The target is a DapH/DapD/GlmU-related protein from Micromonospora, possibly a single domain of it.

Target sequence: MTDVHWASHDGAQIAASADVDERATIRPGTRVWHLAQVREHASAGRNCVIGRGAYVGPGVRLGDNVKLQNHALVYEPAELADGSSSGRPRCSRTTSTRARSPRRGG

Starting nanobody, numbered sequentially along the chain: EVQLLESGGGLVQPGGSLRLSCAASGRTDIVKSIGWFRQAPGKGREFVATIRWILGITYYGDSVKGRFTISRDNSKNTAYLQMNSLRAEDTAVYYCAAGSFGTRVLLRESEYDYWGQGTQVTVSS

The two are predicted to dock like this:
Amino acid sequence: MTDVHWASHDGAQIAASADVDERATIRPGTRVWHLAQVREHASAGRNCVIGRGAYVGPGVRLGDNVKLQNHALVYEPAELADGSSSGRPRCSRTTSTRARSPRRGG
Amino acid sequence: EVQLLESGGGLVQPGGSLRLSCAASGRTDIVKSIGWFRQAPGKGREFVATIRWILGITYYGDSVKGRFTISRDNSKNTAYLQMNSLRAEDTAVYYCAAGSFGTRVLLRESEYDYWGQGTQVTVSS
Repeated sequence: MTDVHWASHDGAQIAASADVDERATIRPGTRVWHLAQVREHASAGRNCVIGRGAYVGPGVRLGDNVKLQNHALVYEPAELADGSSSGRPRCSRTTSTRARSPRRGG
Repeated sequence: EVQLLESGGGLVQPGGSLRLSCAASGRTDIVKSIGWFRQAPGKGREFVATIRWILGITYYGDSVKGRFTISRDNSKNTAYLQMNSLRAEDTAVYYCAAGSFGTRVLLRESEYDYWGQGTQVTVSS
């Protein structure tokens, strides 16, 4: 079976094709799927899902149990509270408790 | 310029173990990733394992997963490949390689800029 080639990181799993900056923080239980990118100083809490092709911008903060759907775009200065989910490409943050872009034109 | 020196190769019986070392010197501050590759006679070079230097993210080729473990000691600028449960098909020259670009977990072979000269591992009864 050759579906996903998982790399290991302190209890997190990161797809071999994913791009995680050395200054990012990924907590245990989180999965970073194919072609996802996690930029410098970004952080993801425990048990998150960072979907295929999702982008987590510099300094973006994801709480625990955050689910980013495939190709989600989360730009600084976003902060996504525990249990948040995002299914659409958006930019900029909307609230401290949600993973949504306040930039409606993007 | 980064120089890599492999050591720890040798002759071992099937089921045995060896630990390879890859010591980096020179501009070691630019090393972002270490990979191990191997080449048996008459075959192409095969990816074995890789580790991202700072975060320690590890990934293994299917043929060695569960038997080999890659690790590193940042204070010694050295990566290690612990090879357990060795089989005849593991016989090869083992090369370490260093990549200095990017943050992707798995690099293509052409993205490793610095290569050691290799160390021979022979698994034979």

All structures and binding effects described here are a computational model's plausible estimates, and none has been measured.

Given I57T and Y59T in the nanobody's CDR2, the model expects greatly diminished binding and finds no reliable pose. Originally, I57 rests against target H9 and I14, while Y59 hydrogen-bonds to target H5 and lies across H5, W6, A7 and A16. Two small, polar threonines probably cannot cover this surface, and the starting nanobody remains the working design.

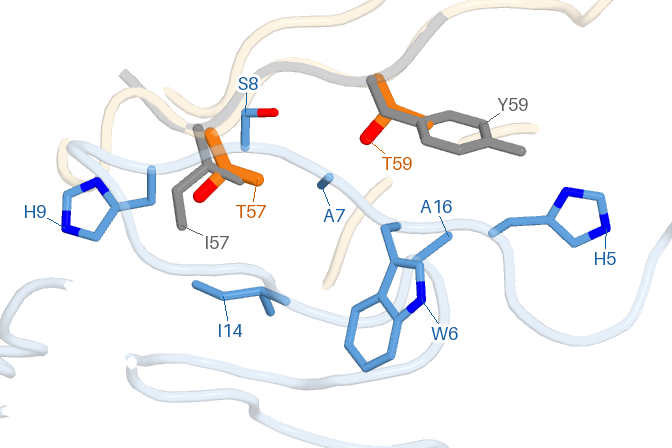
I57T and Y59T on the earlier pose near target H5, W6, H9 and I14, with old side chains gray, new ones orange and target residues blue. These views use one predicted model apiece and draw its polar contacts as dashes; the text counts only contacts that most of the models share.

In the second round, the CDR3 variant T103N is predicted to be a better binder and becomes the working design. Threonine hydrogen-bonds to target D19 and touches D21. Asparagine gives up that bond but keeps the backbone pairing with target V20 and fits against D19, V20 and D21 together. Its longer polar side chain seems to suit this acidic loop, outweighing a lost contact between binder R104 and target S17.

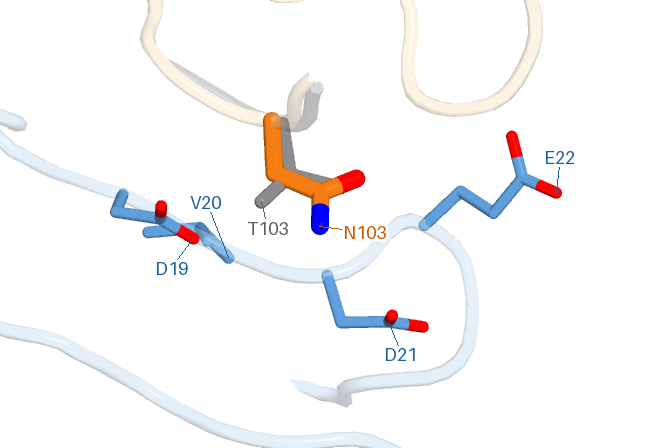
T103N beside target D19, V20 and D21.

With I54K and G56A in CDR2 and L107E in CDR3, the predicted interface is far poorer, and the substitutions are dropped. Beforehand, I54 leans on target E22, G56 grazes target S8, and L107 has no stable partner. These contacts do not explain why the variant cannot be placed confidently, especially as lysine should complement a glutamate.

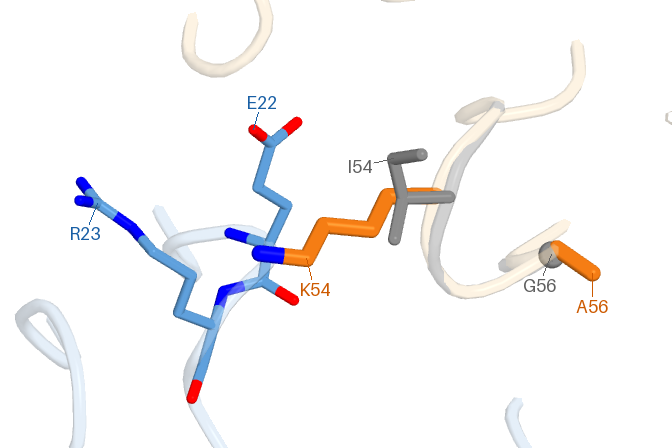
I54K and G56A on the earlier pose near target E22 and R23.

For V105S in CDR3, the model reports severely impaired binding and no dependable pose. Valine sits against target A16 while its backbone pairs with that of target A18. Serine could offer the same backbone bond, so the loss of a branched, nonpolar side chain is the likely cause. Valine stays.

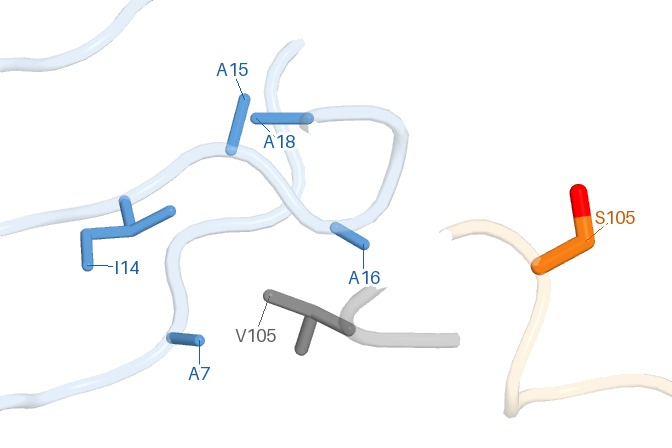
V105S on the earlier pose near target A16 and A18.

When N103G is introduced, predicted binding declines. Glycine preserves the backbone bond to target V20 but loses the packing against D19, V20 and D21. This suggests that the side chain matters in its own right, and asparagine is retained.

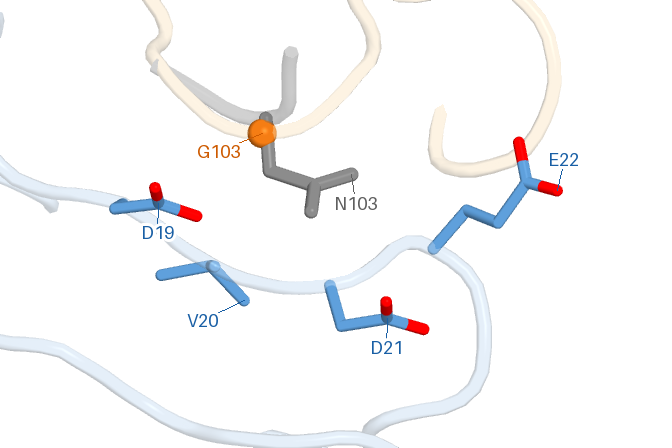
N103G beside target D19, V20 and D21.

Given I54V, L55T and I57L, the model expects much weaker binding, with no trustworthy pose. In the working design, these CDR2 residues cover target E22, H9 and I14, and L55 also makes a backbone hydrogen bond with H9. Shrinking two side chains and reshaping the third may spoil their collective fit, so none is adopted.

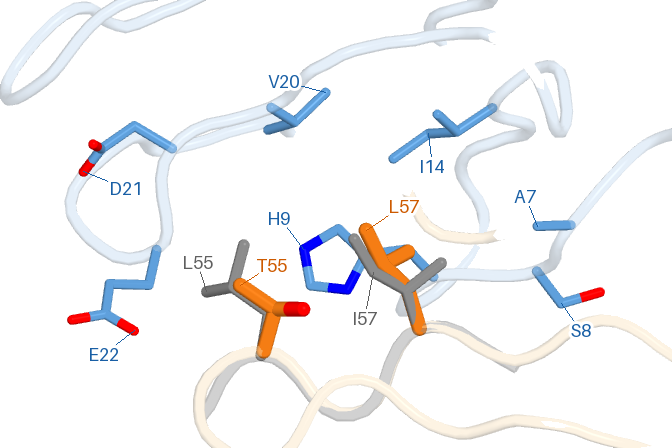
L55T and I57L on the earlier pose near target H9, I14 and E22.

The variant carrying L55I and G56A is modelled as a better binder and becomes the working design. Isoleucine maintains leucine's packing against target H9 and E22, while the backbone bond to H9 passes from position 55 to A56. Binder R52 gains a hydrogen bond to the backbone of target V20, which I57 now also touches. The pair appears to reseat CDR2, though their separate contributions are unknown.

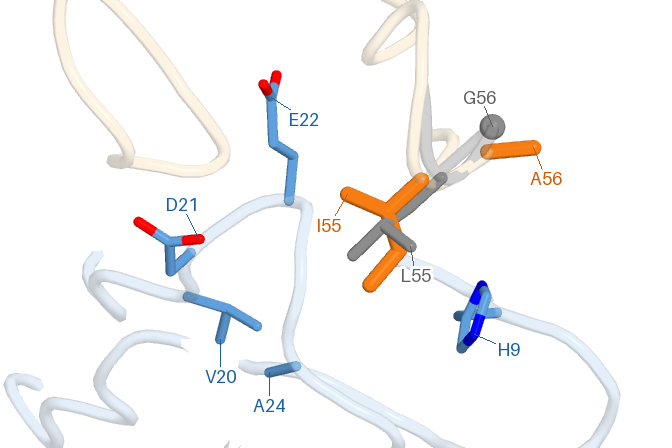
L55I and G56A near target H9, V20 and E22.

The interface predicted for I55V, T58S and Y59I is far worse, and the working design stands. I55 had covered target H9 and E22, T58 had paired its backbone with target S8, and Y59 had spanned target H5 to A7. The pose is now uncertain, perhaps because all three replacements are smaller and isoleucine lacks tyrosine's ring and hydroxyl.

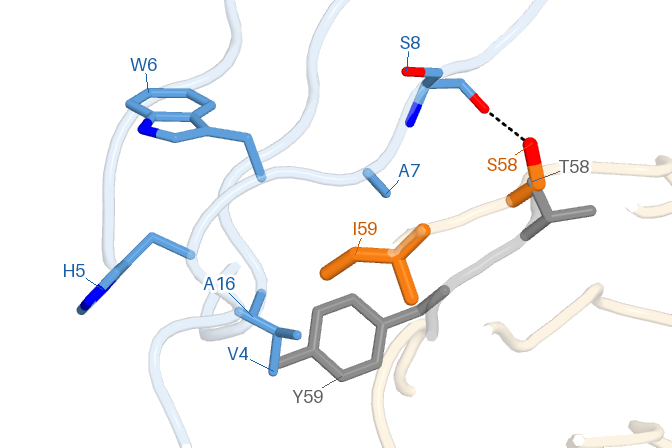
T58S and Y59I near target H5, W6, A7 and S8.

For T28A and K32R in CDR1 with W53L in CDR2, the model reports improved binding, and all three are carried forward. Positions 28 and 53 make no lasting target contact before or after, and arginine preserves lysine's salt bridge to target E22. Meanwhile, binder N103 loses its packing on target V20, and V105 and L106 lose their backbone bonds to target A18 and A16. Arginine's broad charged group may engage E22 better, but the contacts do not account for the gain.

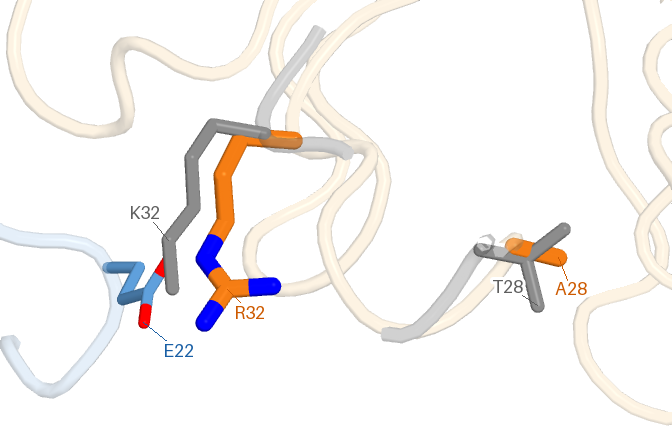
T28A and K32R, with target E22.

When L107E is introduced alone, predicted binding falls sharply and no convincing pose remains. Leucine has no steady target contact, so no lost interaction explains this. An added negative charge may be unwelcome near an acidic target surface, or the CDR3 loop may shift. The substitution is set aside.

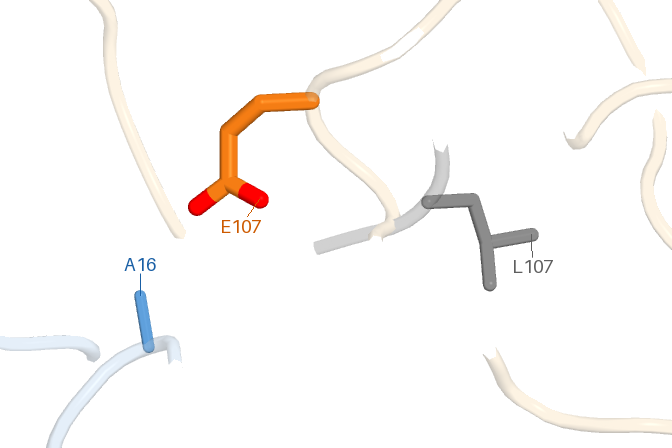
L107E on the earlier pose near target A16.

Given I57P and Y59K, the model expects greatly reduced binding and cannot settle on a pose. I57 had been touching target H9, I14 and V20, and Y59 the stretch around target W6. Proline may distort the backbone beside the pairing of T58 with target S8, while lysine offers no flat aromatic face. Neither is kept.

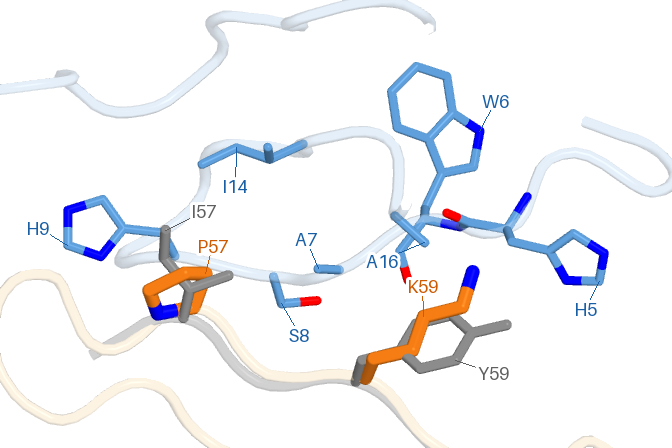
I57P and Y59K on the earlier pose near target H5, W6, H9 and I14.

The N103L and V105W variant is predicted to be a far worse binder, without a reliable placement, and is discarded. N103 had rested on target D19 and paired with the backbone of V20, while V105 met target A16. Leucine would put a nonpolar group beside an aspartate, and tryptophan may be too bulky for valine's place. Either could be responsible.

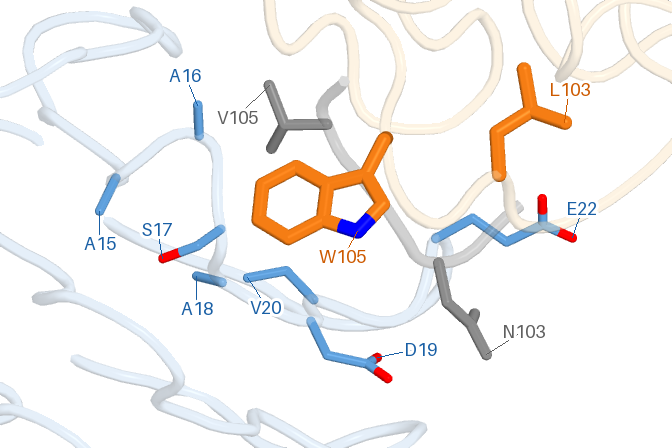
N103L and V105W on the earlier pose near target A16, D19 and V20.

With I54E and A56N, the predicted interface is worse, and the working design is unchanged. Glutamate lies against target E22 as isoleucine did, and asparagine keeps the backbone bond to target H9 while adding a hydrogen bond to D10. CDR3 also recovers contacts with target A18, V20 and D21. Repulsion between binder E54 and target E22 plausibly outweighs these additions.

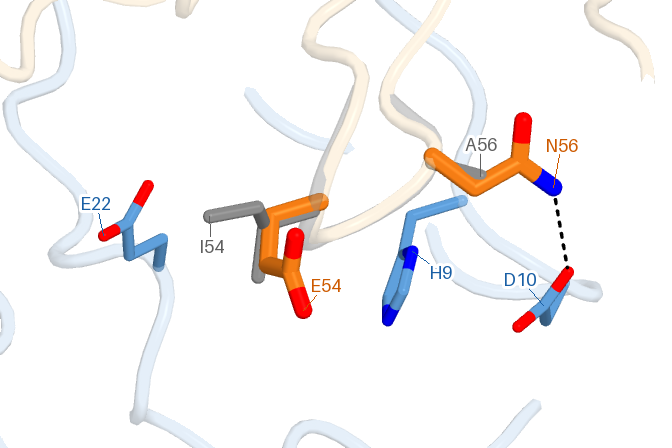
I54E and A56N near target H9, D10 and E22.

For I57L, Y59G and L106V, the model reports heavily impaired binding with an uncertain pose, and none is retained. I57 had contacted target H9, I14 and V20, and L106, in CDR3, had touched target A16. The two aliphatic exchanges are conservative, so the likeliest cause is the removal of the Y59 ring from target H5, W6 and A7.

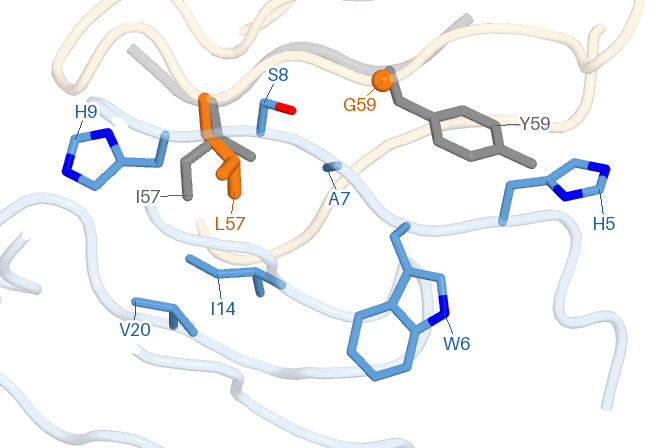
I57L and Y59G near target H5, W6, H9 and I14.

When I54K and L107E are introduced together, predicted binding improves, and both enter the working design. Lysine keeps isoleucine's packing against target E22 and adds a salt bridge, while E107 hydrogen-bonds to target H5, which leucine did not engage. Binder N103 regains its packing on target V20, though I57 loses that residue and L106 leaves target A16. Since L107E alone fared badly in the same background, K54 makes the difference, perhaps by securing the pose or offsetting the added charge. Both also appeared in the unfavorable third round, so their effect evidently depends on the surrounding sequence.

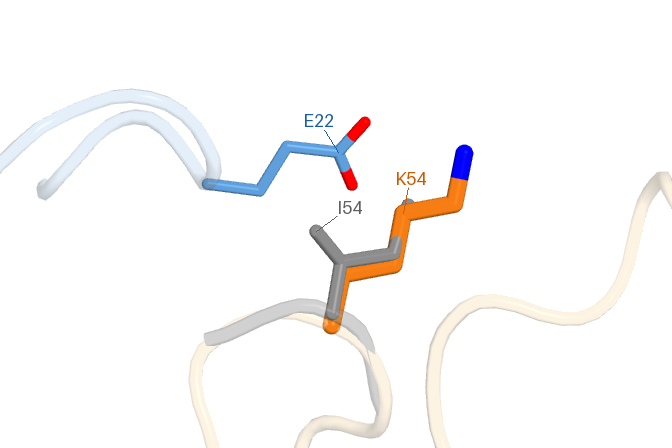
I54K beside target E22.

Given Y59E and R104N, the model expects far weaker binding and offers no credible pose, so both are dropped. Y59 had covered target H5, W6 and A7, and R104, in CDR3, had lain along target S17 and A18. Shorter side chains probably leave both patches exposed, and the pair also makes the binder more negative against an acidic site.

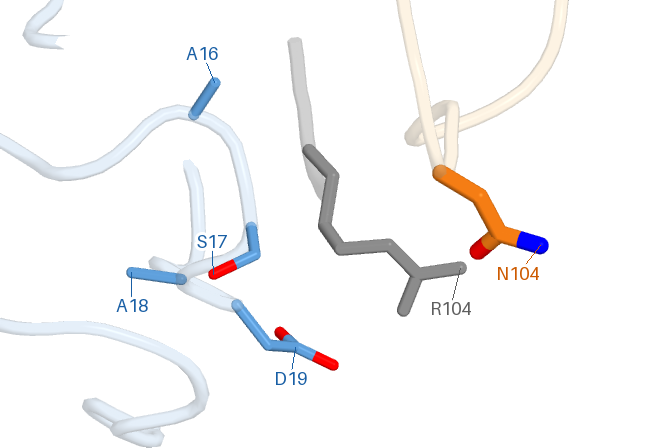
R104N on the earlier pose near target S17 and A18.

The CDR3 variant with G99I, F101Y and N103T is predicted to be a much poorer binder and is not adopted. G99 and F101 have no persistent target contacts, whereas N103 packs along target D19 to D21 and by now also hydrogen-bonds to D19. Threonine supported a pose in the starting design, so the loss of a confident one here may owe something to bulky I99 reshaping the loop.

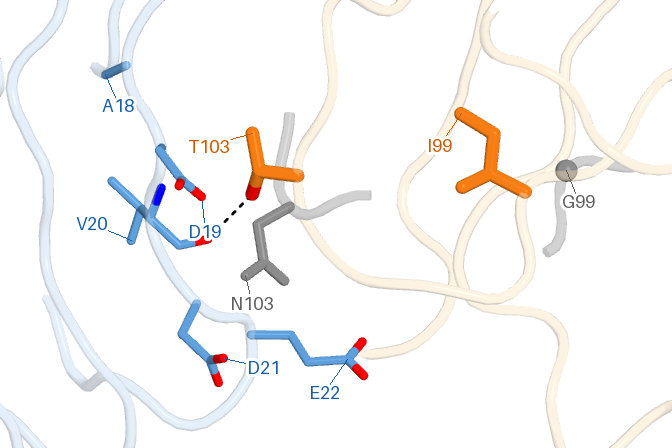
G99I and N103T near target D19, V20 and D21.

The best design overall is that of the fifteenth round, carrying T28A, K32R, W53L, I54K, L55I, G56A, T103N and L107E. It has a confidently modelled interface and is predicted to bind far better than the starting nanobody.

Final sequence: EVQLLESGGGLVQPGGSLRLSCAASGRADIVRSIGWFRQAPGKGREFVATIRLKIAITYYGDSVKGRFTISRDNSKNTAYLQMNSLRAEDTAVYYCAAGSFGNRVLERESEYDYWGQGTQVTVSS

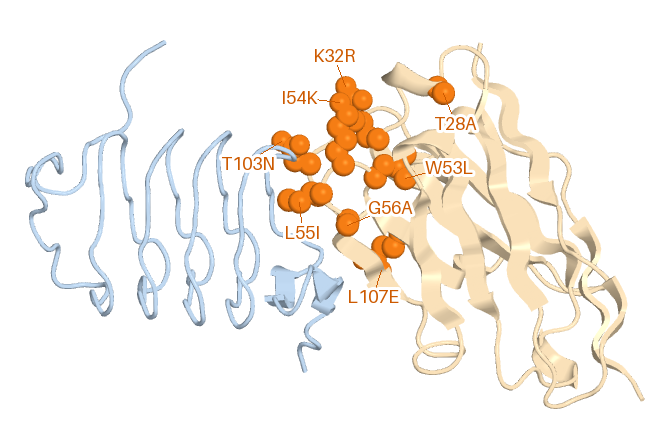
The final complex, with the target pale blue, the binder pale orange and side chains that differ from the start as orange spheres.

Against this target, the predictions favor positive charge around target E22, supplied by binder R32 and K54, and disfavor an acidic residue at binder position 54. Along the target's H5 to H9 stretch, they favor a CDR2 with I55 and I57 for nonpolar packing, backbone bonds from positions 55, 56 and 58, and an aromatic Y59. Every variant replacing I57 or Y59 is predicted to bind far worse, although each carries other substitutions too.

Along the target's A16 to D21 loop, the model prefers the polar N103 of the binder to threonine or glycine, with R104 lying over target S17 and A18, a compact nonpolar V105 against target A16, and R52 reaching the backbone of target V20. Binder E107 can engage target H5, but is favored only alongside K54 in the later background. The predictions argue against stripping side chains from these contact points, making position 105 polar, or adding uncompensated negative charge.